The target is a bacterial sensory transduction regulator, possibly just one domain of the full protein. Its binding site is a patch of beta strands and adjoining loops, where aromatic and aliphatic side chains lie among acidic ones. The binder is a nanobody of 115 residues. Every structure and binding outcome here comes from computation rather than experiment.

Target sequence: MDKNEVLEKLEVLGFDIEEVPDFGYIFKFEGLTLLYMPDDDEDFLRFAAPNVFDVTDENRAFVLEVVNETNLTIKYSKVCAYGEQVWVFYEYRMFGGELEDIIEHSLYLLRATVALFHRKVEGSDIEVNENYDEKGEES

Starting nanobody: QVQLVESGGALVQPGGSLRLSCAASGFTRSVFFMRWYRQAPGKEREWVAGMLIPFGEISYEDSVKGRFTISRDDARNTVYLQMNSLKPEDTAVYYCNVFGNGDYWGQGTQVTVSS

The predicted pose of the binder on its target:
Amino acid sequence: MDKNEVLEKLEVLGFDIEEVPDFGYIFKFEGLTLLYMPDDDEDFLRFAAPNVFDVTDENRAFVLEVVNETNLTIKYSKVCAYGEQVWVFYEYRMFGGELEDIIEHSLYLLRATVALFHRKVEGSDIEVNENYDEKGEES
Amino acid sequence: QVQLVESGGALVQPGGSLRLSCAASGFTRSVFFMRWYRQAPGKEREWVAGMLIPFGEISYEDSVKGRFTISRDDARNTVYLQMNSLKPEDTAVYYCNVFGNGDYWGQGTQVTVSS
């Protein structure tokens, strides 16, 4: 699929899209900042929820454990310790069909995966990143 | 509260070099995009360089490739723009942009390349 087709669908769904040259497009969805990452392989649709948790030398071993436990539970999306940050990715190989439905599914799953990861972290008594929570951005 | 402070803008001769700094403060976690933009008189603001922080992936606008280098102080949320082989067409106000839990802009620093 063409990246312009994806951008058009996102605009129809009501999102305000900002281009980040060479990296992709950012928008807000239900308290999350999401990134649309066009792939050179036009068969793939790729979204991310960047920086949903901070990784430090002190918490890295525990964070990797929670990342692994979350990934064992979920389908479609993946949680990664990515440098000093936790990111959640949704990657899907398109074979045609209903792009808008797949986009909506991806956004829902990203939000659900972030929420699940945060609940597993909270159950561990490790401090949740205060700049991001399941209720959306702090006012 | 988040603040961005740019510095290092100056008047310089063609062929000269200049290093801009952008210090970010008030963040409670790491930022994930750091970018430089510029705006010449009578022109729209244009992207110059950007960095995706988690792994340092860097990109440049074509006219500055090989002359400008974006870099970061890992511990300080500070980004730099090293500008070499400066040309009169590089004359502009240079803006730092930082993206993390929000989208933040500095006040700009004036770079003038003139004999």

In the starting model, CDR1 rests F32 against target P50, N51 and W87, and F33 against target V20, F23 and L35. CDR2 covers the target aromatics F23, Y82 and W87, while F99 in CDR3 meets target I26 and T33. This design is the first lead, and each step modifies the current lead and is compared with it.

The first step, R29Q/P54W, is expected to reduce affinity. In the lead, R29 hydrogen bonds to the backbone of target N51 and touches target D54, while P54 sits against target Y82 and W87. Glutamine removes a positive charge near an acid, and tryptophan adds considerable bulk. The variant cannot be placed reliably, so either could be responsible.

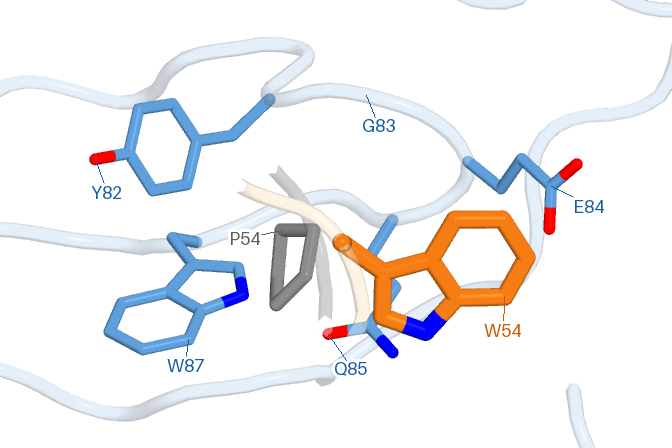
P54W beside target Y82, E84, Q85 and W87, with the old side chain gray, the new one orange and target residues blue. Dashes in these pictures mark polar contacts in a single prediction; the text counts only contacts that most of the models share.

P54W on its own also gives a predicted loss, so the tryptophan is enough to do harm. No dependable binding mode emerges, but an indole may be too large for the space proline occupies beside target Y82 and W87.

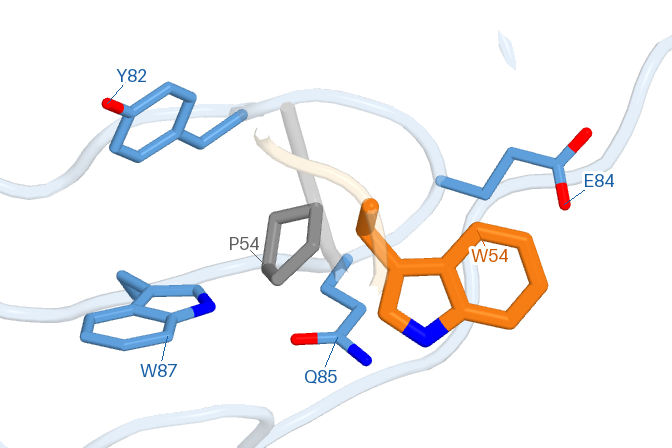
P54W with target Y82, E84, Q85 and W87.

S59L, in CDR2, is expected to reduce affinity. The serine hydrogen bonds to target D22, which a leucine side chain cannot do. Although the variant's placement is uncertain, putting hydrocarbon beside a carboxylate is a plausible cost.

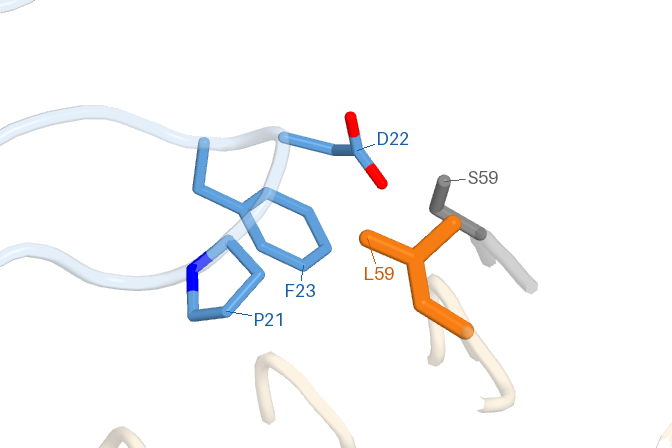
S59L near target P21, D22 and F23.

Combining CDR2 and CDR3 substitutions in L52I/N101S brings a predicted loss. L52 lies against target F23 and W87, whereas N101 only grazes target K28. Isoleucine branches closer to the backbone and may fit those rings less well, but the model is too uncertain to confirm this.

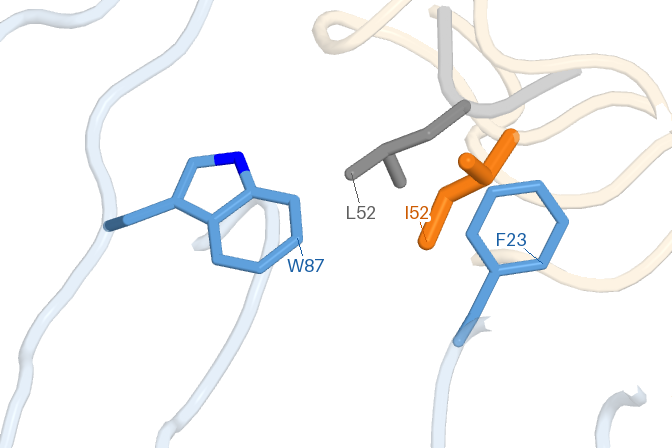
L52I with target F23 and W87.

For S30Y/P54Y, the prediction is a loss. S30 in CDR1 binds target N51 through its backbone, and the new tyrosines have no trustworthy contacts to inspect. The result fits the idea that a large ring at binder position 54 crowds target Y82 and W87, though S30Y may contribute.

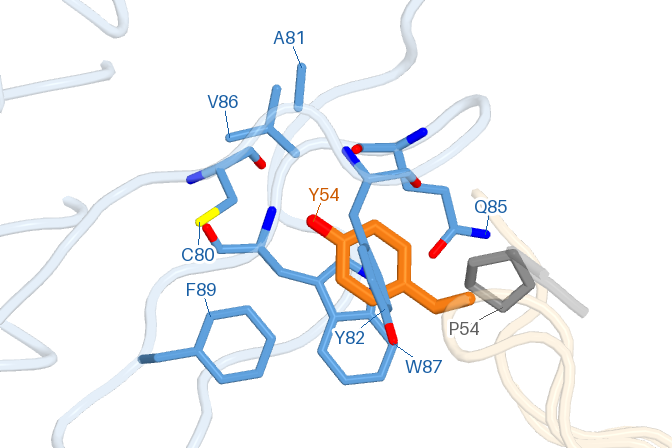
P54Y among target Y82, Q85, W87 and F89.

F32G/F99Y is expected to reduce affinity, and it leaves the binding geometry unresolved. Glycine removes the ring that meets target P50, N51 and W87 and may loosen CDR1. Tyrosine merely adds a hydroxyl near target I26 and T33, making glycine the likelier cause on chemical grounds.

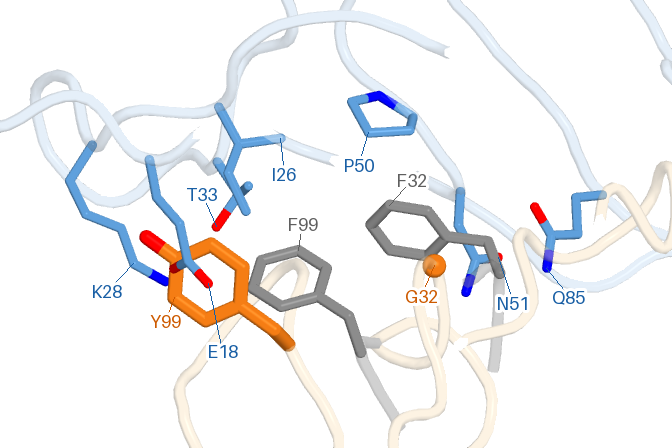
F32G/F99Y with target I26, T33, P50 and N51.

A predicted loss follows L52F/S59W. Both side chains grow, one beside target F23 and W87, the other where serine bonds to target D22. Crowding or the missing hydroxyl could explain it, but there is no reliable complex to examine.

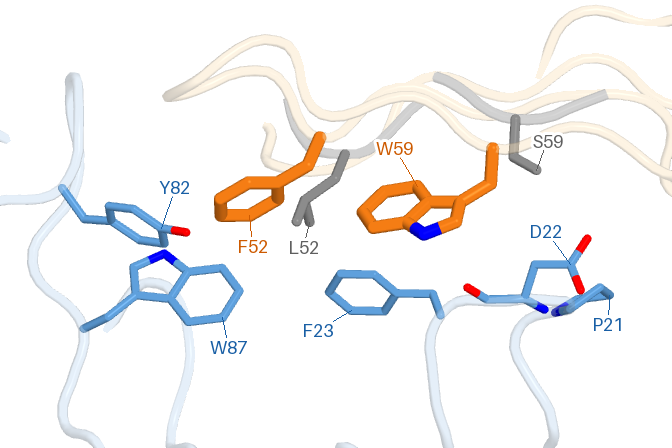
L52F/S59W near target D22, F23, Y82 and W87.

F33Y, in CDR1, is expected to enhance affinity and enters the current lead. Tyrosine keeps the contacts with target V20 and F23 but gives up target L35. Elsewhere, binder S30 gains hydrogen bonds to target D54 and Q85, binder F32 reaches target T33, and binder L52 leaves target W87. Since the new hydroxyl shows no target partner, the benefit may come from a resettling of the loop.

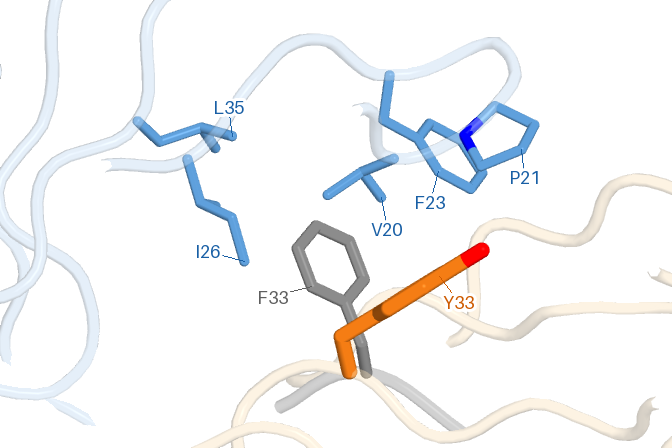
F33Y with target V20, F23, I26 and L35.

At the same position, Y33L yields a predicted gain and is carried forward. Leucine still touches target V20 and F23, and binder L52 regains target W87. This hydrophobic patch apparently needs no aromatic partner, and a smaller side chain may let CDR2 seat better.

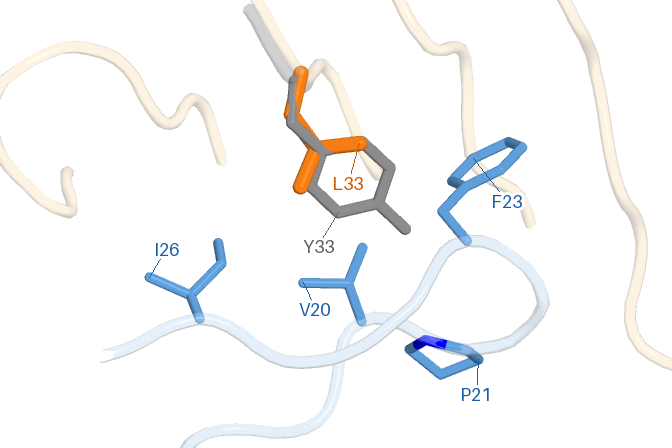
Y33L beside target V20, P21, F23 and I26.

L52P/I58L is expected to reduce affinity sharply. L52 spans target F23 and W87, while I58 hardly reaches target F23. Proline shortens the side chain and constrains the backbone, so it may distort CDR2, although the variant yields no credible arrangement to check.

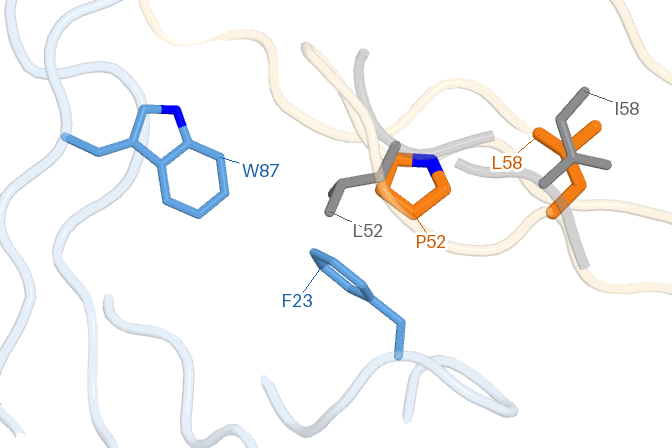
L52P/I58L with target F23 and W87.

With P54A/F99Y comes a predicted gain, and both substitutions are kept. A54 retains proline's contacts with target Y82 and W87 and adds a backbone-to-backbone hydrogen bond with target E84. Alanine has the amide hydrogen that proline lacks, but so do tryptophan and tyrosine, so its small size probably matters too. Y99 meets target I26 and T33 as phenylalanine did, and its share of the gain is unknown. Binder L52 again loses target W87.

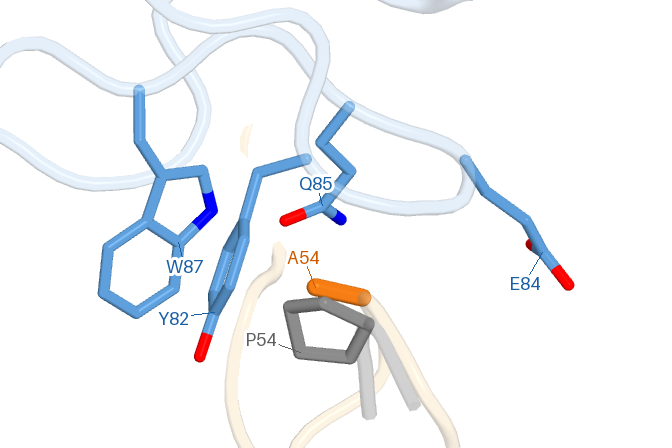
P54A with target Y82, E84, Q85 and W87.

The CDR2 pair E57V/S59N produces a large predicted loss. Both new residues still touch the target, but the hydrogen bonds from E57 to target Y82 and from S59 to target D22 disappear. Asparagine is polar, yet its longer side chain seems unable to reproduce serine's geometry.

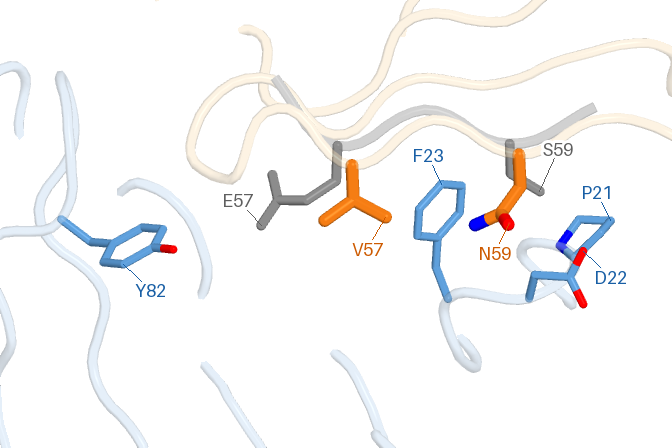
E57V/S59N near target D22, F23 and Y82.

F32L/L33V is expected to reduce affinity greatly. In the current lead, F32 covers target I26, T33, P50 and W87, and L33 covers target V20 and F23. Shrinking both neighbors may leave this surface poorly filled, an inference only, as the variant finds no convincing position.

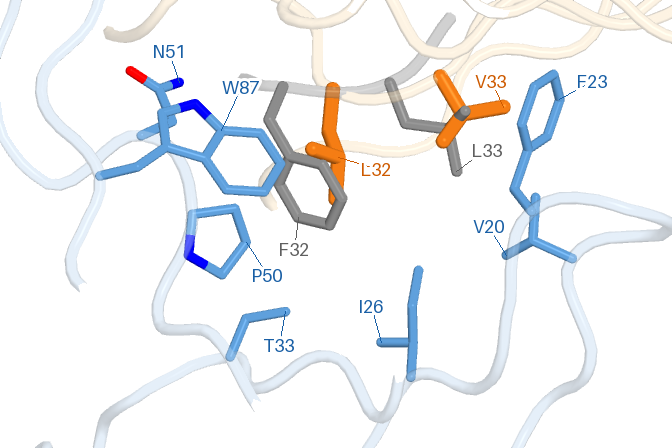
F32L/L33V with target V20, F23, I26, P50 and W87.

The step F32M/E57K/I58T gives a predicted gain and becomes the current lead. Flexible M32 keeps target I26 and P50 while exchanging target T33 and W87 for L35. K57 stays on target F23 without bonding to Y82, and T58 remains marginal. Binder S30 and N101 gain hydrogen bonds to target N51 and T33, respectively, and binder L52 recovers target W87. No single substitution can take the credit, but the bond to target Y82 looks dispensable, which casts suspicion on S59N in the earlier pair.

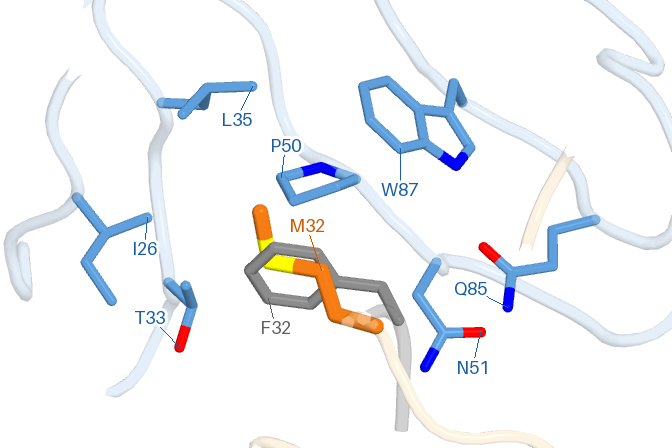
F32M among target I26, T33, L35, P50 and W87.

In CDR3, G102E/D103N is expected to enhance affinity, and the pair is retained. D103 holds a negative charge close to target E18, whereas neutral N103 hydrogen bonds to it. E102 makes no lasting target contact, so relief of repulsion is the likelier explanation. Binder R29 also settles against target N51, while binder N101 loses hydrogen bonds to target K28 and T33.

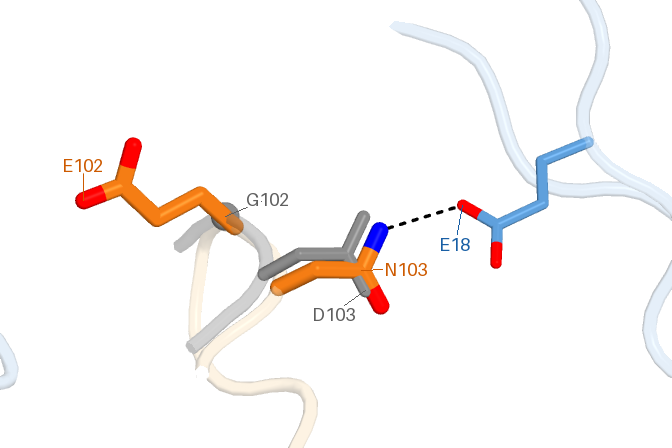
G102E/D103N with target E18.

I53V/F55V, in CDR2, results in a predicted gain and is adopted. Like the residues they replace, V53 only brushes target E84 and Q85, and V55 rests on target Y82, so local contacts do not explain the result. The new hydrogen bonds appear in CDR3, from Y99 to target T33 and from N101 to the backbone of target G31 and T33, perhaps through a small shift of the nanobody.

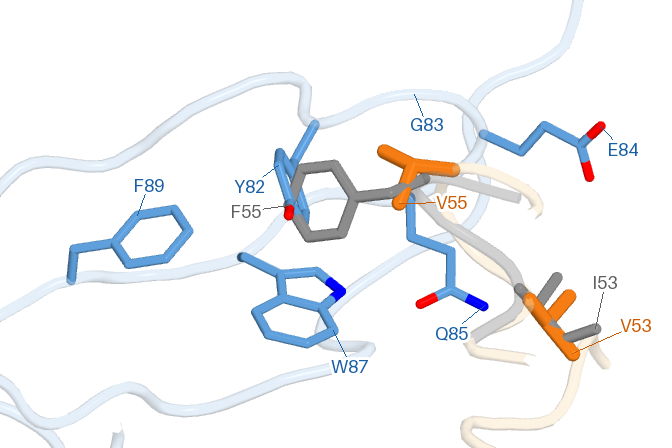
I53V/F55V near target Y82, E84, Q85 and W87.

The best design overall carries F32M/F33L/I53V/P54A/F55V/E57K/I58T/F99Y/G102E/D103N. Its interface is modelled with confidence, and its predicted gain over the start is large.

Final nanobody: QVQLVESGGALVQPGGSLRLSCAASGFTRSVMLMRWYRQAPGKEREWVAGMLVAVGKTSYEDSVKGRFTISRDDARNTVYLQMNSLKPEDTAVYYCNVYGNENYWGQGTQVTVSS

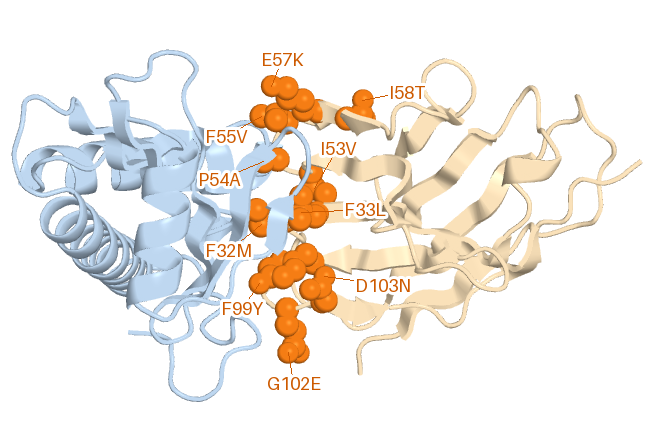
The whole final complex, with the target pale blue, the binder pale orange and side chains that differ from the start as orange spheres.

Against this target, the predictions favor medium-sized hydrophobic side chains at the center of the interface: binder M32 on target I26, L35 and P50, binder L33 on target V20, and binder L52 on target F23 and W87. Beside target Y82 they favor compact residues, with valine at binder position 55 and an alanine at 54 whose backbone can bond to target E84.

Around that center, the favored binder makes well-matched polar contacts. Its residues 29 to 31 engage target N51, D54 and Q85, its S59 bonds to target D22, and its Y99 and N101 hold the region around target T33. Binder R35 and R72 form salt bridges with target E18 and E84, respectively, and neutral N103 also bonds to target E18.

The predictions argue against a large aromatic at binder position 54 and against replacing S59. Less firmly, because those substitutions came with others, they also disfavor altering L52, removing the side chain at 32, shrinking 32 and 33 together to leucine and valine, and leaving an acid at 103 facing target E18.